Replacements in a minibinder against a bacterial DUF6900 domain

The target was a DUF6900 domain-containing protein from Bacteria.

Target sequence: MTHPTLDHIAQTILGLETLDTRNSDRLDFHDLAVWNIKAALQAAFEAGQQASKKPRQTSQKRVAKPAE

Starting minibinder: SLRAKRRLGRRIDELEAAVRAGDPDRTIRRIEQVIQALEPFLEDVVMRVIHQLGQELLALSRRARAEDTPRGRALILRIGRSLAGMARRALAAQ

Co-folded model of the target and the binder:
């Protein structure tokens, strides 16, 4: 099953067409710099945090960052 | 905005050109300019992460340049190619 956010991150930061298996060595095996891997994992983590903060309610607008 | 997208596209084009020319000093300058051109997009998580990585890679490129070795110069060009690719794919998704 595709995950649109993870696919987007893979396509932009890693340059991968898909995370699905394509039964093709060219499409399934990649040499990736560790900095690209780190950035992709960071983006996925932050995207997941953003999703968990979003209210499911119809409650609209609020300032995203509380005051200290 | 459309103006910010066009500016980023131009900076990416210039970075790609510096890499193709094999010019490490120009590549470092263009890396910095791409990082600056990413600033209007930082509400997007992917753009923010690319920007943060870009700053780290700029620092690495500068250290590699100071060592002034063939390996360091090749690393700078590889970094430039990597950043240009990420930024262009992310821009296309905007």
């Amino acid at each position: 099953m595709t995950h649109p956010t993870l696919d987007h991150i893979a396509q932009t930061i890693l340059g991968l067409e898909t995370l699905d298996t394509r039964n093709s060595d060219r499409l399934d095996f990649h040499d990736l710099a560790v900095w690209n891997i780190k950035a992709a994992l960071q983006a996925a983590f932050e995207a997941g945090q953003q999703a968990s903060k979003k209210p499911r309610q119809t409650s609209q607008k609020r300032v995203a960052k509380p005051a200290e | 905005s459309l103006r910010a997208k066009r500016r980023l596209g131009r900076r990416i084009d210039e970075l790609e050109a510096a890499v193709r020319a094999g010019d490490p000093d120009r590549t470092i300058r263009r890396i910095e300019q791409v990082i600056q051109a990413l600033e209007p997009f930082l509400e997007d998580v992917v753009m923010r992460v690319i920007h943060q990585l870009g700053q780290e890679l700029l620092a690495l490129s500068r250290r590699a340049r100071a060592e002034d070795t063939p390996r360091g110069r090749a690393l700078i060009l590889r970094i430039g190619r990597s950043l240009a690719g990420m930024a262009r794919r992310a821009l296309a998704a905007q």

All structures and changes in binding below were computed, and none was measured.

1. The V49F+I50H mutant showed greatly reduced predicted binding. In the starting design, binder Val49 and Ile50, both in helix 3, had rested against target Ala39, Gln42 and Ala43 and against target Ile13, respectively. The mutant could not be placed reliably, perhaps because rings were too bulky for these sites. The starting design remained the running best.

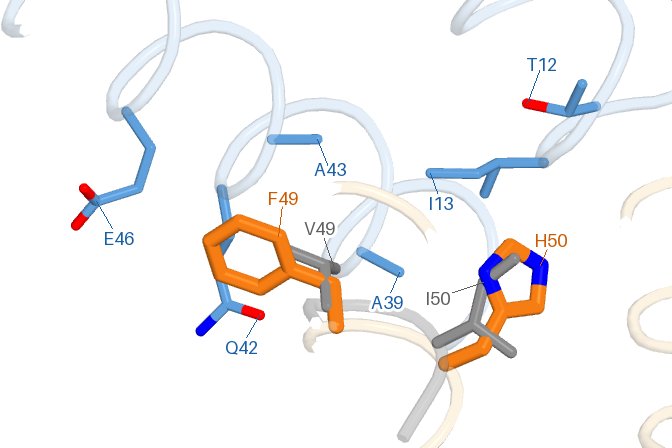
V49F+I50H near target Ile13, Ala39, Gln42 and Ala43, with old side chains gray, new ones orange and target residues blue. The close-ups each come from a single predicted structure, whose polar contacts are dashed; the text follows the consensus of the predictions, so the two can differ.

2. Predicted binding, given V45I+I79M+A90V, rose. In helix 3, binder Val45 had met only target Glu46, whereas the longer Ile45 also reached Ala43, Ala47 and Gln50. In helix 4, binder Met79 and Val90 kept their predecessors' contacts with target Trp35 and Thr12. Wider nonpolar coverage was a plausible cause, though no replacement was tested alone. All three were carried forward.

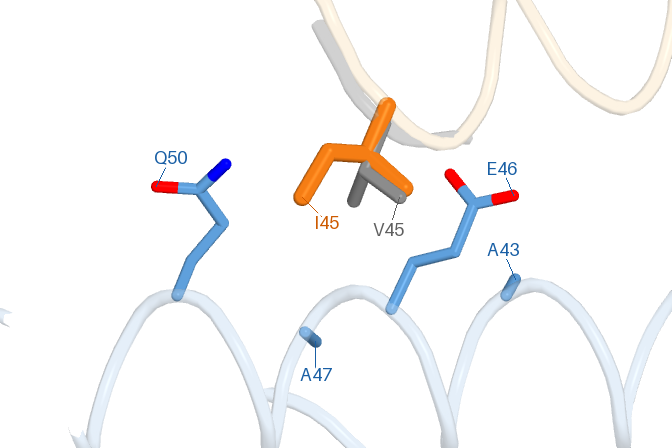
V45I beside target Ala43, Glu46, Ala47 and Gln50.

3. The modelled effect of E56P+R89E+V90I was a large loss against the running best. Binder Glu56 (helix 3) had formed a salt bridge with target Lys38, and binder Arg89 (helix 4) had hydrogen-bonded to the backbone of target Gln11 and Thr12. No dependable complex emerged. Proline tends to break helices, and glutamate cannot donate arginine's hydrogen bonds, so either could have contributed. The mutant was dropped.

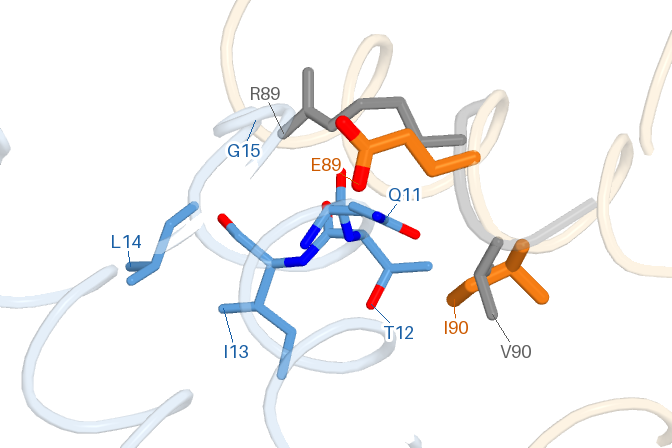
R89E+V90I, overlaid on the earlier design's pose, near target Gln11, Thr12 and Gly15.

4. Modelling suggested that, upon V49P+E56S+L57Y, the binder lost much of its affinity. Its position on the target became uncertain. Proline may have distorted helix 3, serine lacked the charge to pair with target Lys38, and tyrosine put a larger ring where binder Leu57 had met target Trp35. None was kept.

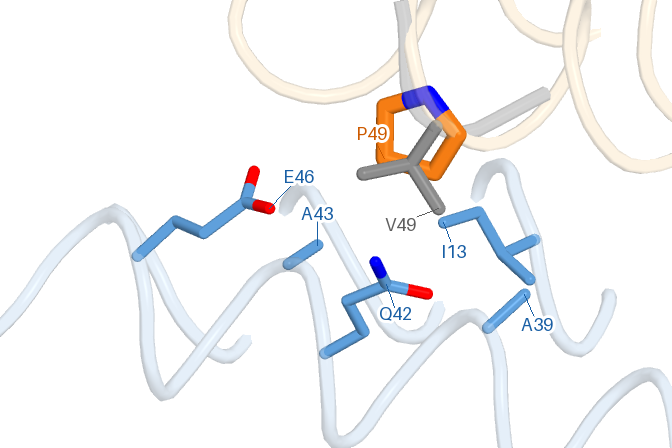
V49P near target Ala39, Gln42 and Ala43.

5. With M79I+S82N applied, predicted binding was enhanced, and the mutant became the running best. The restored binder Ile79 still lay against target Trp35. Binder Asn82, also in helix 4, hydrogen-bonded to target Trp35 and Asn36 as serine had. Elsewhere, binder Val46 gained target His8 and binder Leu60 gained Trp35, while the binder-to-target pairs Val49–Gln42, Glu56–Lys38 and Leu75–Trp35 lapsed. These shifts did not clearly explain the gain.

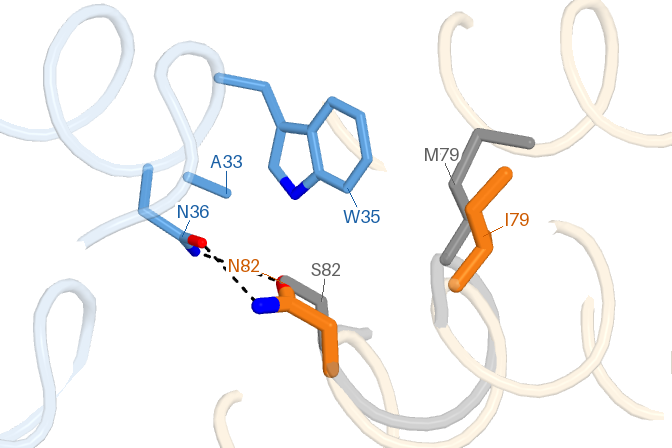
M79I+S82N beside target Ala33, Trp35 and Asn36.

6. Versus the running best, V49L+L57K was predicted to bind far worse, with no trustworthy pose. Leucine may have been too long for the space binder Val49 filled against target Ala39 and Ala43. Lysine brought a charge to binder Leu57's nonpolar contact with target Trp35. Both were discarded.

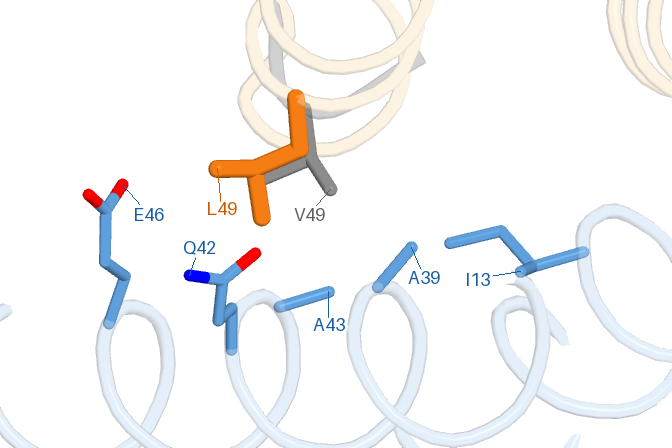
V49L near target Ala39 and Ala43.

7. The L53K+L60F+R89Y mutant showed sharply reduced binding in the prediction and was set aside. Binder Leu53 and Leu60, in helix 3, had both touched target Trp35. Charge at one and bulk at the other may have disrupted that packing, while tyrosine removed binder Arg89's hydrogen-bonding head group. Without a credible pose, the causes could not be separated.

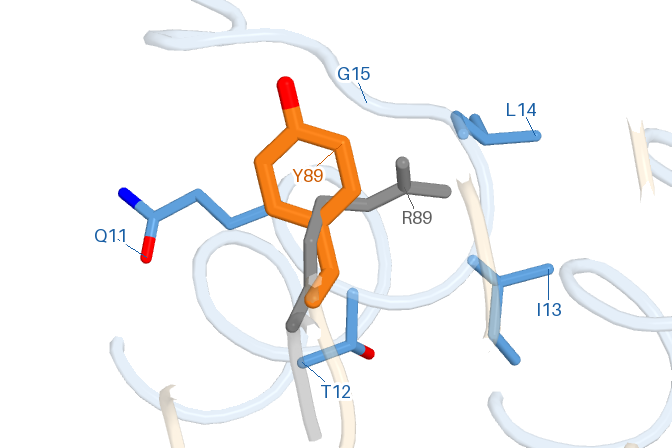
R89Y near target Gln11, Thr12 and Gly15.

8. Computed binding, given L57M+R89Q+V90M, dropped. Binder Met57 only grazed target Trp35. Binder Gln89 and Met90 still met target Thr12, but Arg89's backbone hydrogen bonds and its contact with target Gly15 were gone, possibly because glutamine was too short. Binder Ile45 also lost target Ala47, and binder Asn82 lost its hydrogen bond to Trp35. The running best stood.

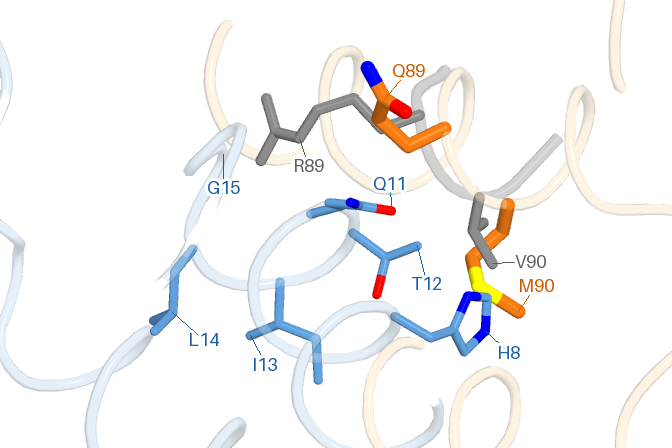
R89Q+V90M near target His8, Gln11, Thr12 and Gly15.

9. The predicted effect of R48E+L75V was reduced binding, and neither was retained. Binder Arg48, in helix 3, had formed a salt bridge with target Glu46, whereas Glu48 found no lasting partner. Binder Leu75, in helix 4, had only brushed target Trp35, so its shortening seemed less important than the charge reversal. Binder Val46 moved from target Ile13 to Ile9, and binder Arg89 gained a hydrogen bond to the Ile13 backbone.

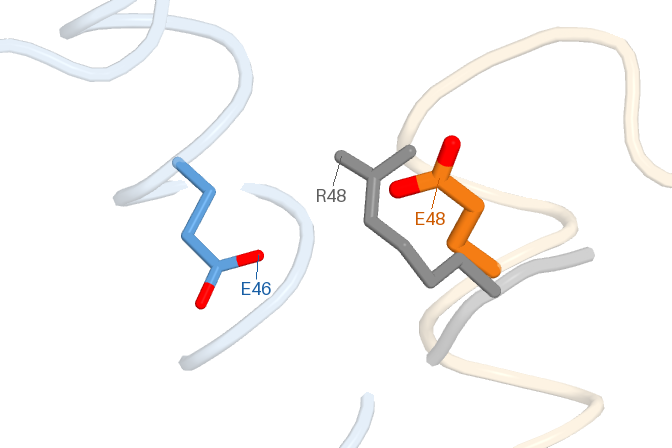
R48E opposite target Glu46.

10. Modelling indicated that, upon R89E+V90F, the binder lost affinity. Binder Glu89 lay against target Gln11 and Thr12 without arginine's backbone hydrogen bonds. Binder Phe90 merely skimmed target His8 and Thr12, suggesting that its ring fitted less well than valine. The running best was unchanged.

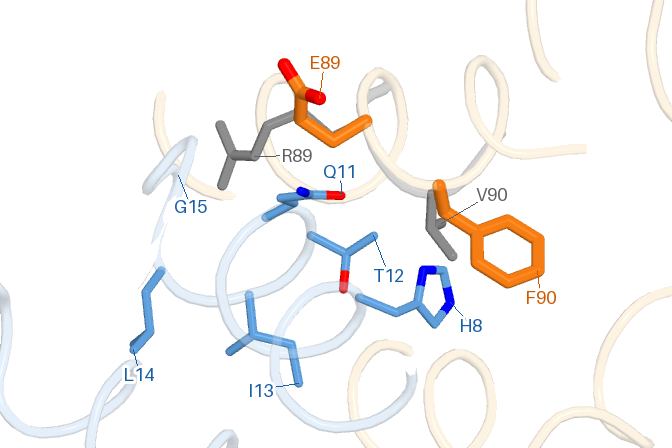
R89E+V90F near target His8, Gln11 and Thr12.

11. With L53T+V90A applied, modelled binding improved, and both were carried forward. Binder Thr53 still met target Trp35, and the restored Ala90 still met target Thr12. Binder Val49 regained target Gln42 and the salt bridge from binder Glu56 to target Lys38 returned, though binder Val46 left target His8. The smaller side chains may have let the helices settle more snugly.

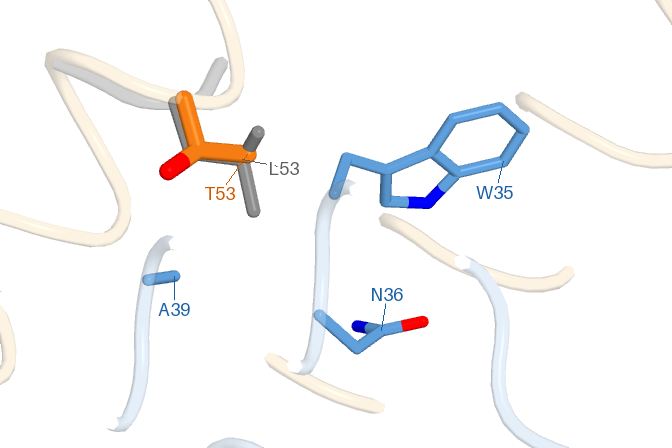
L53T beside target Trp35, Asn36 and Ala39.

12. Compared with the running best, L60A+R89Y was expected to bind much worse and was not adopted. Binder Ala60 no longer held target Trp35. Binder Tyr89 leaned on target Gln11 and Thr12 but lost the backbone hydrogen bonds. Weakening two separate patches together may have accounted for the size of the loss.

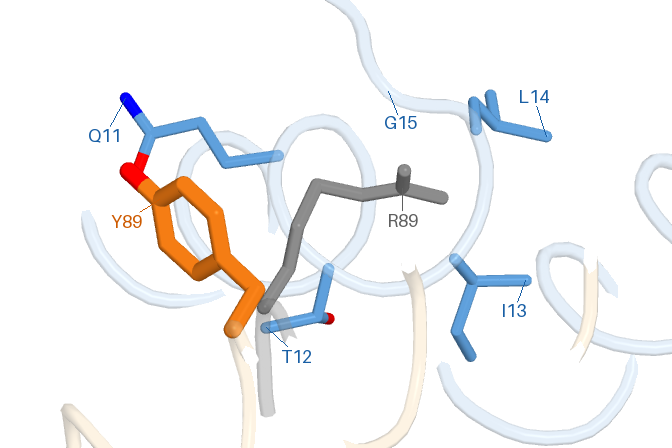
R89Y beside target Gln11, Thr12 and Gly15.

13. The R48Q+E56Q mutant showed reduced predicted binding. The binder's salt bridges to target Glu46 and Lys38 both gave way to faint contacts. Since glutamine is polar but neutral, charge appeared to matter at one or both sites. Arg48 and Glu56 stayed in the binder.

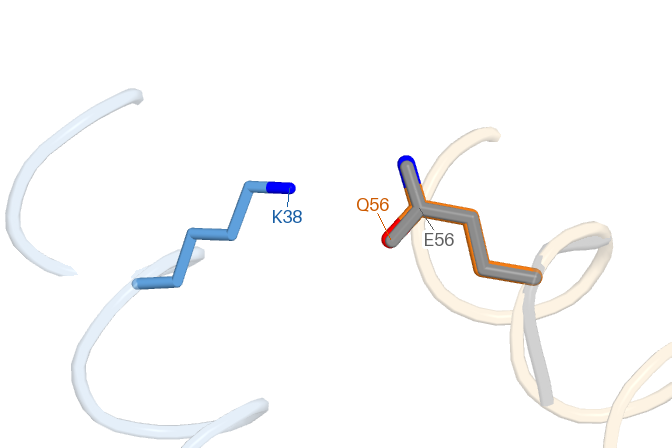
E56Q opposite target Lys38.

14. Predicted binding, given I45E+E56D, fell. Binder Glu45 hydrogen-bonded to the backbone of target Ala47, but gave up isoleucine's broad packing and sat close to the like-charged target Glu46, which lost its salt bridge with binder Arg48. Binder Asp56 kept the negative charge yet scarcely reached target Lys38, probably because it was shorter. Neither was kept.

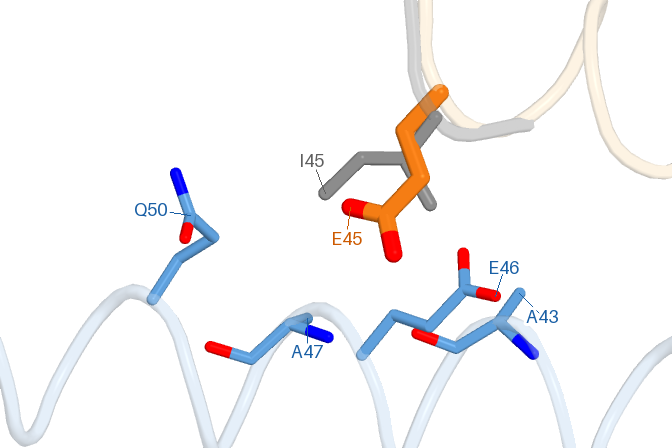
I45E beside target Ala43, Glu46, Ala47 and Gln50.

15. The computed effect of L75N+R89T was weaker binding than the running best, which was retained. Binder Asn75 lost an already marginal contact with target Trp35. Binder Thr89 touched only target Thr12, without hydrogen bonds to the backbone, which seemed the costlier change. New contacts from binder Val46 to target His8 and Thr12 did not compensate.

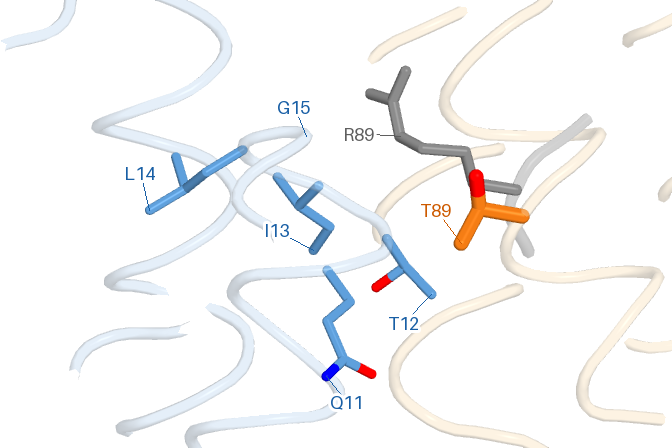
R89T near target Gln11, Thr12 and Gly15.

16. Modelling suggested that, upon V49N+R89E, affinity declined steeply. Binder Asn49 kept target Ala43 but lost Ala39 and Gln42, consistent with a polar amide suiting this largely nonpolar site poorly. Binder Glu89 retained only target Thr12 and again lacked the backbone hydrogen bonds. The mutant was dropped.

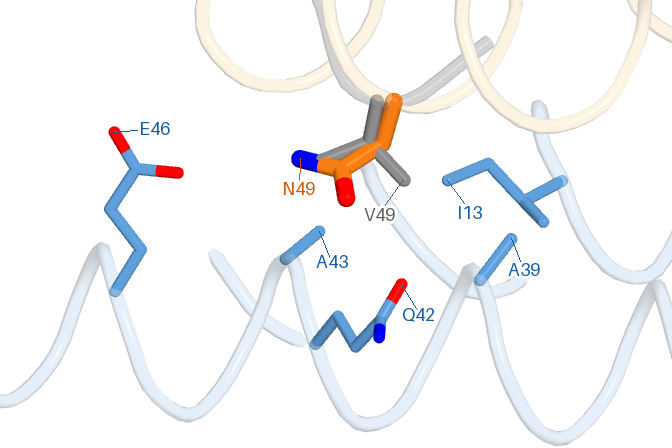
V49N beside target Ala39, Gln42 and Ala43.

17. With E56A+L57A applied, predicted binding was reduced. Neither binder alanine stayed in touch with the target, so the salt bridge to target Lys38 and Leu57's packing against target Trp35 both disappeared. Methyl groups were presumably too short for either role, and the running best stood.

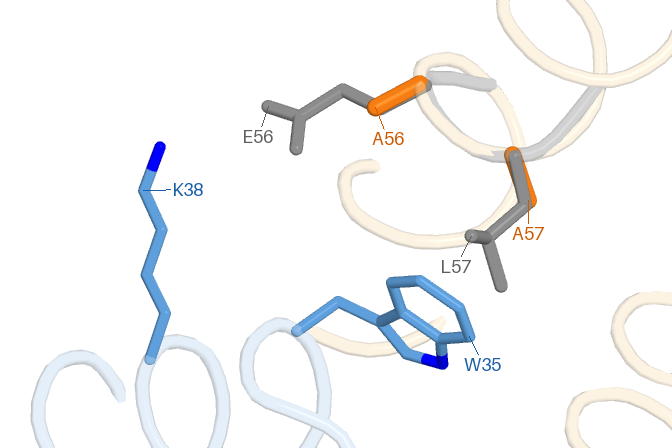
E56A+L57A near target Trp35 and Lys38.

The overall best was mutant 11, which differed from the start by V45I+L53T+S82N. It was predicted to bind far better than the starting design, with a confidently modelled interface.

Final sequence: SLRAKRRLGRRIDELEAAVRAGDPDRTIRRIEQVIQALEPFLEDIVMRVIHQTGQELLALSRRARAEDTPRGRALILRIGRNLAGMARRALAAQ

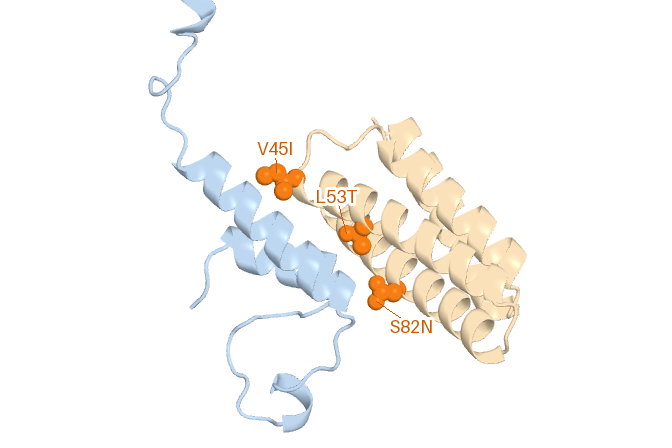
The whole final complex, with the target pale blue, the binder pale orange and side chains that differ from the start as orange spheres.

The predictions favored enclosing target Trp35 with binder Thr53, Leu57, Leu60 and Ile79, while binder Asn82 hydrogen-bonded to Trp35 and Asn36. Nonpolar binder side chains carried the other packing: Val46, Ile50 and Met86 on target Ile13, compact Val49 on target Ala39 and Ala43, Ile45 along target Ala43 to Gln50, and small Ala90 on target Thr12.

For polar contacts, they favored binder Arg89 at the backbone of target Gln11 and Thr12, and binder Arg48 and Glu56 opposite target Glu46 and Lys38, although one improved mutant lacked the Lys38 bridge. Binder Gln52 also hydrogen-bonded to target Gln42 but was never varied.

The predictions disfavored replacing binder Val49 or Arg89, putting proline in helix 3, placing acids near target Glu46, and using lysine or alanine in place of the leucines around target Trp35. Because every mutant combined replacements, these preferences remained inferences about individual positions.